Substitutions in a minibinder against a Neorhizobium alkalisoli PAS domain-containing protein

The surface that the binder covers on this PAS domain-containing protein from Neorhizobium alkalisoli is formed mostly by helices and loops, and mixes nonpolar side chains with polar and charged ones. The 63-residue minibinder lies against it mainly through its second helix. Every structure and outcome described here comes from computation, and nothing was measured.

Target sequence: MGIQAIFQPDLSQLGMYAFDVCANKLIGDSAFANIHGLPVDKAANGLSIEFIINRIVDGDRERTAKEVHTAILTGAFIQSQFRVKTESGELKHVGWFGRCLHDADGMPTQFTGGVFDQSKGFVGRH

Starting binder sequence: MSALEERARRLEETLAEYRRLIDAARRSDGDDEERLFIYQFFAFLYQINYKFVERLLRRERAQ

Modelled complex:
Amino acid sequence: MGIQAIFQPDLSQLGMYAFDVCANKLIGDSAFANIHGLPVDKAANGLSIEFIINRIVDGDRERTAKEVHTAILTGAFIQSQFRVKTESGELKHVGWFGRCLHDADGMPTQFTGGVFDQSKGFVGRH
Amino acid sequence: MSALEERARRLEETLAEYRRLIDAARRSDGDDEERLFIYQFFAFLYQINYKFVERLLRRERAQ
Repeated sequence: MGIQAIFQPDLSQLGMYAFDVCANKLIGDSAFANIHGLPVDKAANGLSIEFIINRIVDGDRERTAKEVHTAILTGAFIQSQFRVKTESGELKHVGWFGRCLHDADGMPTQFTGGVFDQSKGFVGRH
Repeated sequence: MSALEERARRLEETLAEYRRLIDAARRSDGDDEERLFIYQFFAFLYQINYKFVERLLRRERAQ
């Protein structure tokens, strides 16, 4: 009787972020920075949504903005992907997921979730 | 001027700038729906920022 293989995503490549919608400030951890091709200190100190969106390639930008807009309005869980172009010109494939919280008055507050390297897929190698 | 009042003023200026960008994009004969939507999306977020700062100002003034 063999041990059945367990399919696990490569969580060592999972980046976390928190976007304060009311302050237009997104922070991300070191994995978030590496997946986006950003300096770690820049992600930790805070990024505006314009900075994030403007790094997305033209073909993915409007769709991603629409996805974020709908997620902010609805608070529904979302999972999607986009491509970013780094300062060096490298193309990185970013998978992401998240959810926007609202306060008791219905104001969007925190949009939190994770990112991962979509080019490597979610099923890790052994 | 308090820090909150200064932030509100800067947000008003930013929103006014996005209003001009949106109006210019609408007058363009170009078929640039992506740029128009992106400006509207950023304006949407700055409106949320402004509404939050207004809420804080109302709480500060009502004390």

Each step is compared with the parent, meaning the best design up to that point. Substitutions are always in the binder.

Step 1, R55H, is predicted to be very harmful. In the parent, R55 on the second helix forms salt bridges with target loop residues D103 and D105 and rests against M107. The variant cannot be placed reliably on the target. Histidine is shorter and mostly uncharged, so it probably cannot maintain these ion pairs.

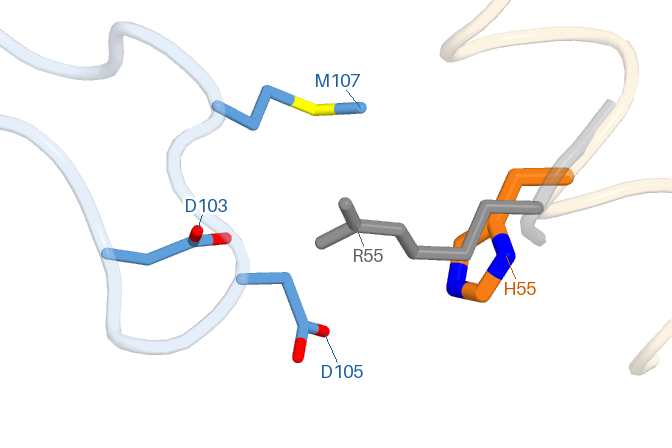
R55H beside target D103, D105 and M107, with the old side chain in gray, the new one in orange and target residues in blue. These views use one predicted model apiece and draw its polar contacts as dashes; the text counts only contacts that most of the models share.

In step 2, F37W comes out ahead in the prediction. This second-helix phenylalanine lies against target E62, A65 and K66, and tryptophan keeps E62 and K66. Its broader ring may cover their aliphatic stems better, although no added contact explains the gain. W37 is carried forward.

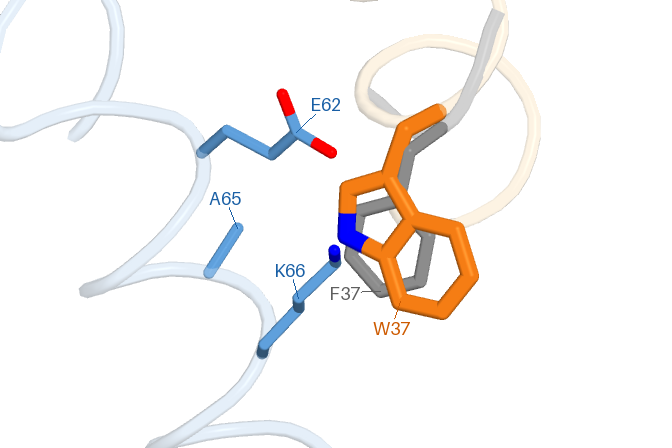
F37W with target E62, A65 and K66.

Step 3 makes W37Q, which scores below the parent. Glutamine stays against target E62 but leaves K66. Binder L45 gains target F19 and N24, while binder E34 loses its salt bridge to target R61, Y46 its hydrogen bond to N24, and N49 its packing against C22. Replacing the ring with a flexible amide seems to shift the helix.

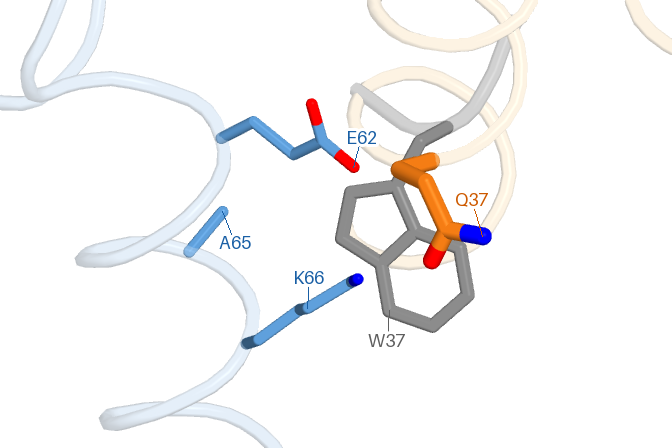
W37Q with target E62, A65 and K66.

Step 4 combines W37N and F41G and is expected to reduce affinity sharply. The parent's F41 sits among I49, I53, A65, V68 and H69 on the target's helices, a turn from binder W37. No dependable binding mode emerges for the variant. Glycine would leave this largely nonpolar site empty and could weaken the helix, but its effect cannot be separated from that of losing the tryptophan.

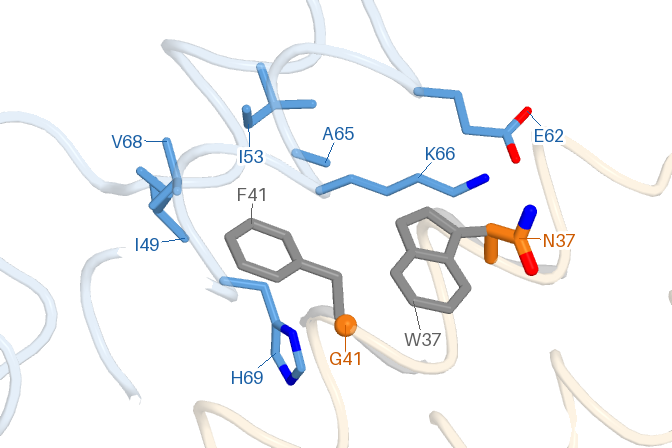
F41G and W37N, laid onto the parent's pose, with target I49, I53, E62, A65, K66, V68 and H69.

F42R, in step 5, falls far behind in the prediction. F42 covers target I49, E50 and I53, and with arginine the binder's placement becomes uncertain. Although E50 offers an opposite charge, the two isoleucines presumably make a poor setting for a charged group.

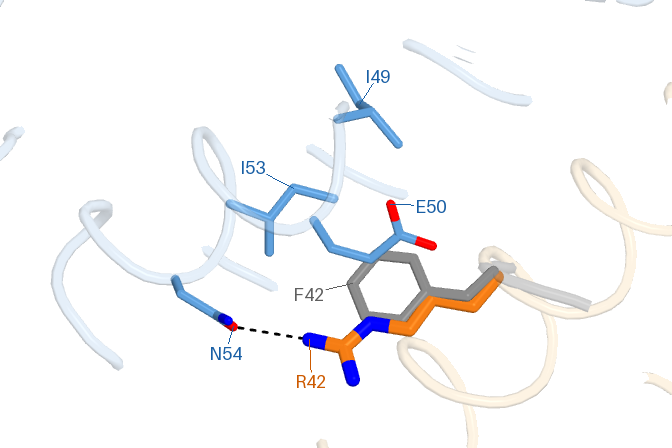
F42R with target I49, E50, I53 and N54.

Step 6 introduces L45V, which is predicted to be helpful. Leucine, midway along the contact face, touches target I49. Valine touches both I49 and N24, and binder N49 gains contact with target A23. The shorter nonpolar side chain may let the helix settle closer. The parent now carries W37 and V45.

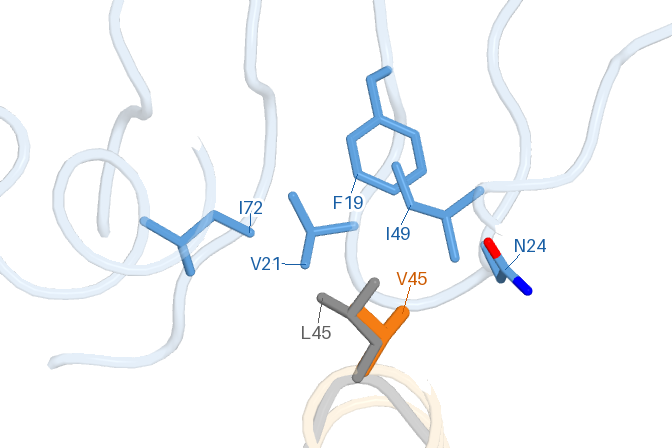
L45V with target F19, V21, N24, I49 and I72.

With K51Y, step 7 scores below this parent. Both side chains only graze target M107 at the edge of the interface, and binder I38 gains contact with target I53. These contacts do not account for the decline.

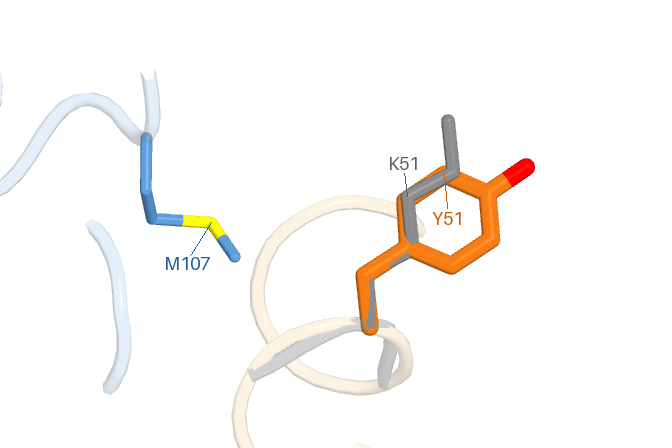
K51Y with target M107.

Step 8, Y18M, is expected to reduce affinity greatly. Y18 reaches from the binder's first helix to hydrogen-bond with target E50, and the variant has no well-defined position on the target. Methionine lacks the hydroxyl for that bond, though the ring might also support the binder's own fold.

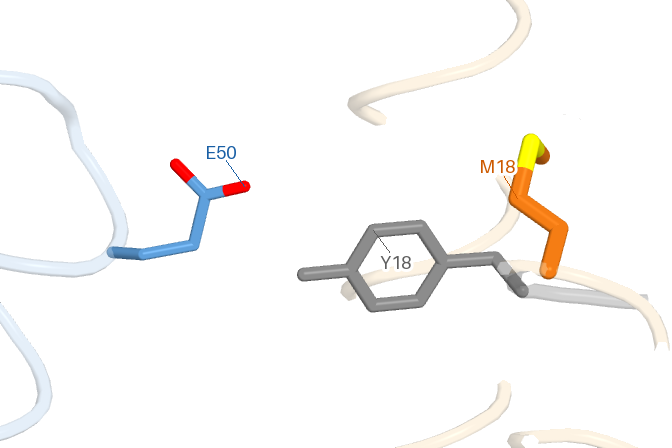
Y18M, superimposed on the parent's pose, with target E50.

Step 9 pairs F42Y with V45S and comes out far behind in the prediction. Y42 keeps target I49, E50 and I53 and adds a hydrogen bond to N54. S45 only brushes target N24 and I49, where valine sat firmly, and binder N49 loses target A23. Weaker nonpolar packing may outweigh the new bond, but neither substitution is tested alone.

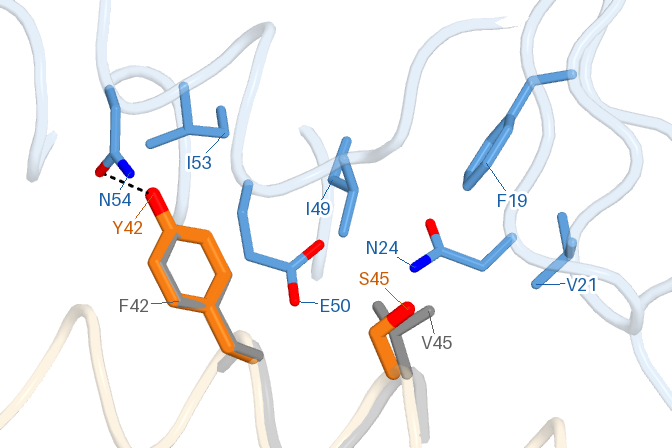
F42Y and V45S with target F19, V21, N24, I49, E50, I53 and N54.

In step 10, R7V and K51R together score far below the parent. R7, on the first helix, makes glancing contact with target A23, whereas valine has no consistent partner. Position 51 still only skims target M107. Such small contact changes leave the large loss unexplained.

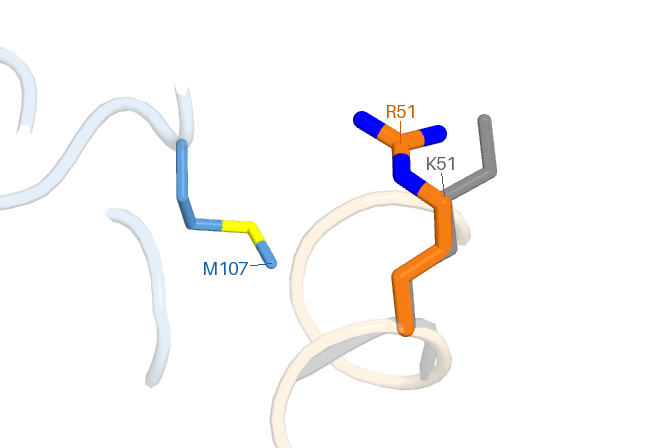
K51R with target M107.

F44Y, in step 11, is predicted to be strongly harmful. F44 lies against target H69, I72 and L73. Tyrosine keeps the first two but loses L73, and binder N49 parts from target A23. The added hydroxyl is probably poorly accommodated beside these aliphatic side chains.

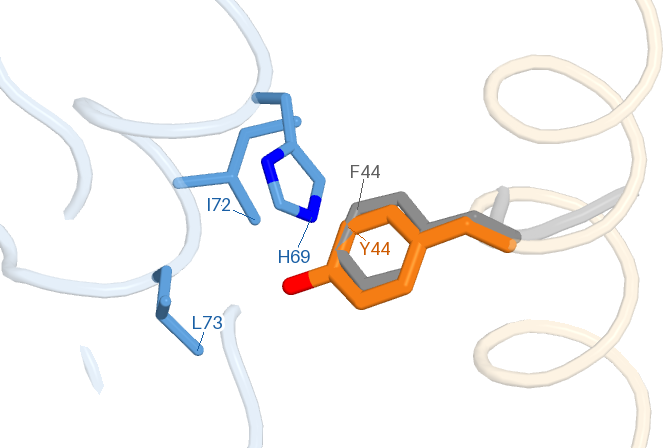
F44Y with target H69, I72 and L73.

Step 12 combines W37E and Y46K and comes out about level in the prediction. W37, which in the current parent touches target A65, K66 and H69, gives way to a glutamate against K66 and the like-charged E62. At position 46, hydrogen bonds to target N24 and E50 are exchanged for a salt bridge to E50. Binder I38 and F41 gain target E62 and I72, respectively, while binder Y18 loses its bond to E50, F42 its packing against I49, and N49 its packing against C22. Gains and losses may cancel, and the parent is retained.

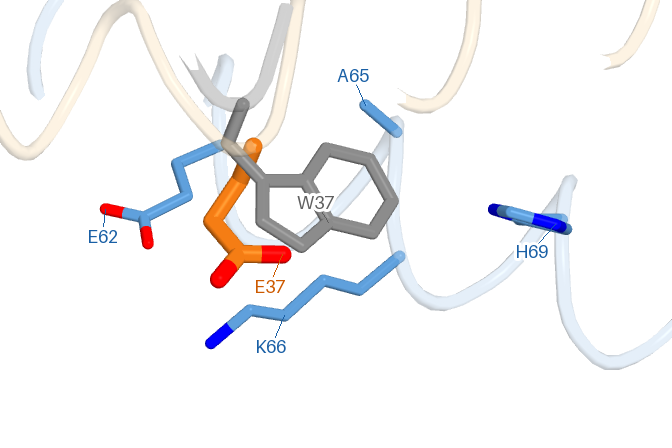
W37E with target E62, A65, K66 and H69.

Step 13, Y46E, scores far below the parent. Glutamate preserves the hydrogen bond to target N24, and binder I38 gains target I53, but a negative charge now sits beside target E50, to which tyrosine was bonded. Repulsion is a likely cause, consistent with lysine being tolerated here in the preceding pair.

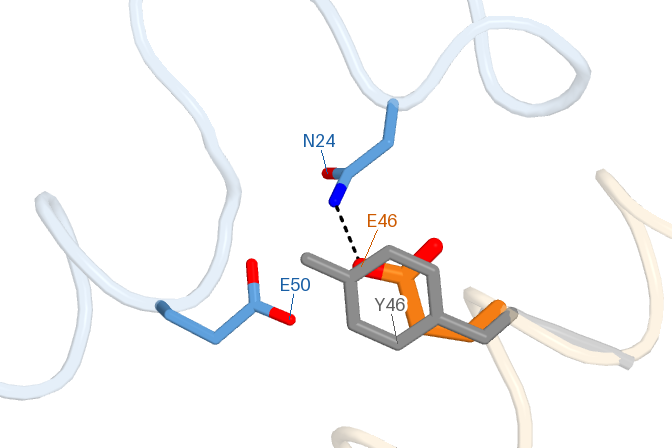
Y46E with target N24 and E50.

In step 14, R55Q is expected to reduce affinity substantially. Glutamine loses the salt bridges to target D103 and D105 and scarcely reaches M107, and binder N49 loses target A23. Together with the histidine result, this suggests that the acidic loop needs a long, positively charged partner.

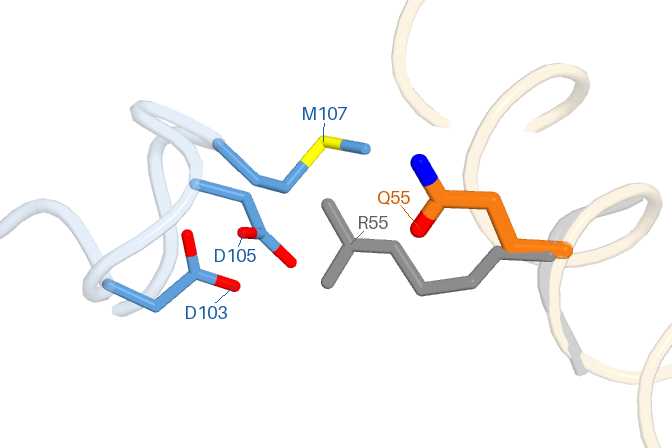
R55Q with target D103, D105 and M107.

Step 15 joins T14K with F52Y and is expected to enhance affinity. T14, on the first helix, has no regular target contact, while lysine lightly touches target E50, whose charge it complements. F52 rests on target C22 in this parent, and tyrosine spans both C22 and M107. Either substitution could be responsible, and both are kept.

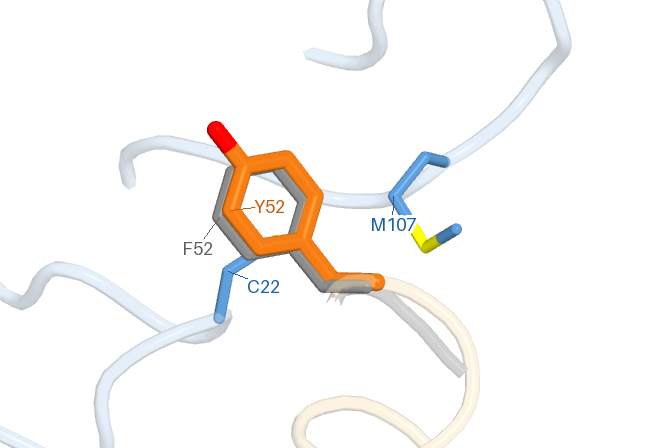
F52Y with target C22 and M107.

Step 16, F41L with N49Q, ends up far behind in the prediction. Leucine meets the same five target residues as phenylalanine, though with less bulk. N49 hydrogen-bonds to the backbone of target V21 and C22, whereas the longer glutamine loses those bonds and the A23 contact and merely leans on C22. Binder W37 also loses target A65. The missing backbone bonds are a plausible cause, but looser filling at position 41 may contribute.

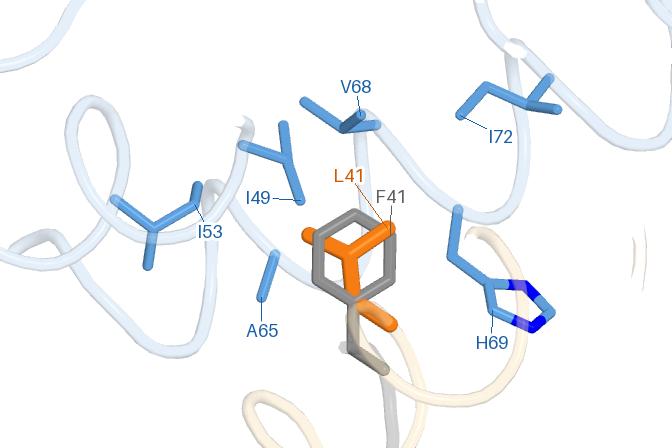
F41L with target I49, I53, A65, V68, H69 and I72.

The best design overall is that of step 15, carrying T14K, F37W, L45V and F52Y. It scores far above the starting binder, and its interface is predicted with confidence. In its model, binder R7 also hydrogen-bonds to the backbone of target C22, and binder R59 forms a salt bridge with target D105.

Final binder sequence: MSALEERARRLEEKLAEYRRLIDAARRSDGDDEERLWIYQFFAFVYQINYKYVERLLRRERAQ

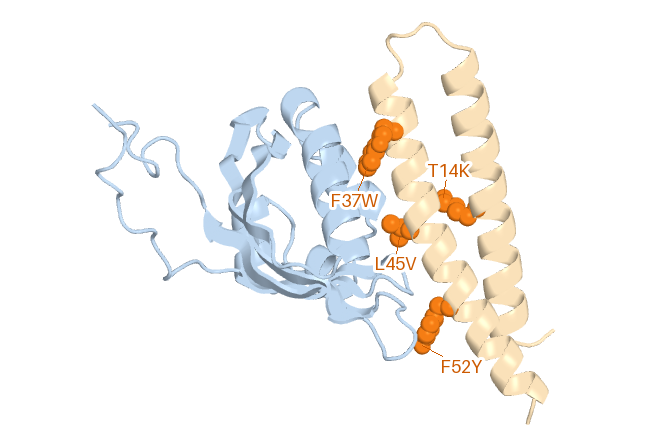
The final complex, with the target in pale blue, the binder in pale orange and side chains that differ from the start as orange spheres.

For this target, the predictions favor a helix that presents phenylalanines at 41, 42 and 44 to the nonpolar patch around target I49, I53, V68, I72 and L73. Compact, nonpolar valine is preferred at binder position 45. Tryptophan does best among the single substitutions at 37, although glutamate there is predicted to be harmless when paired with K46. Around this core, the favored binder offers R55 to target D103 and D105, hydrogen-bonding tyrosines at 18 and 46 to target E50, and N49 to the backbone of target V21 and C22. Binder K14 and Y52 are supported only as a pair, and F41 and N49 were varied only alongside another change.

The predictions disfavor a charge at 42, a hydroxyl at 44, an acid at 46, methionine at 18, tyrosine at 51 and a shorter, neutral side chain at 55. Even a substitution as conservative as phenylalanine to tyrosine can be predicted to be very harmful where it faces the target's nonpolar patch.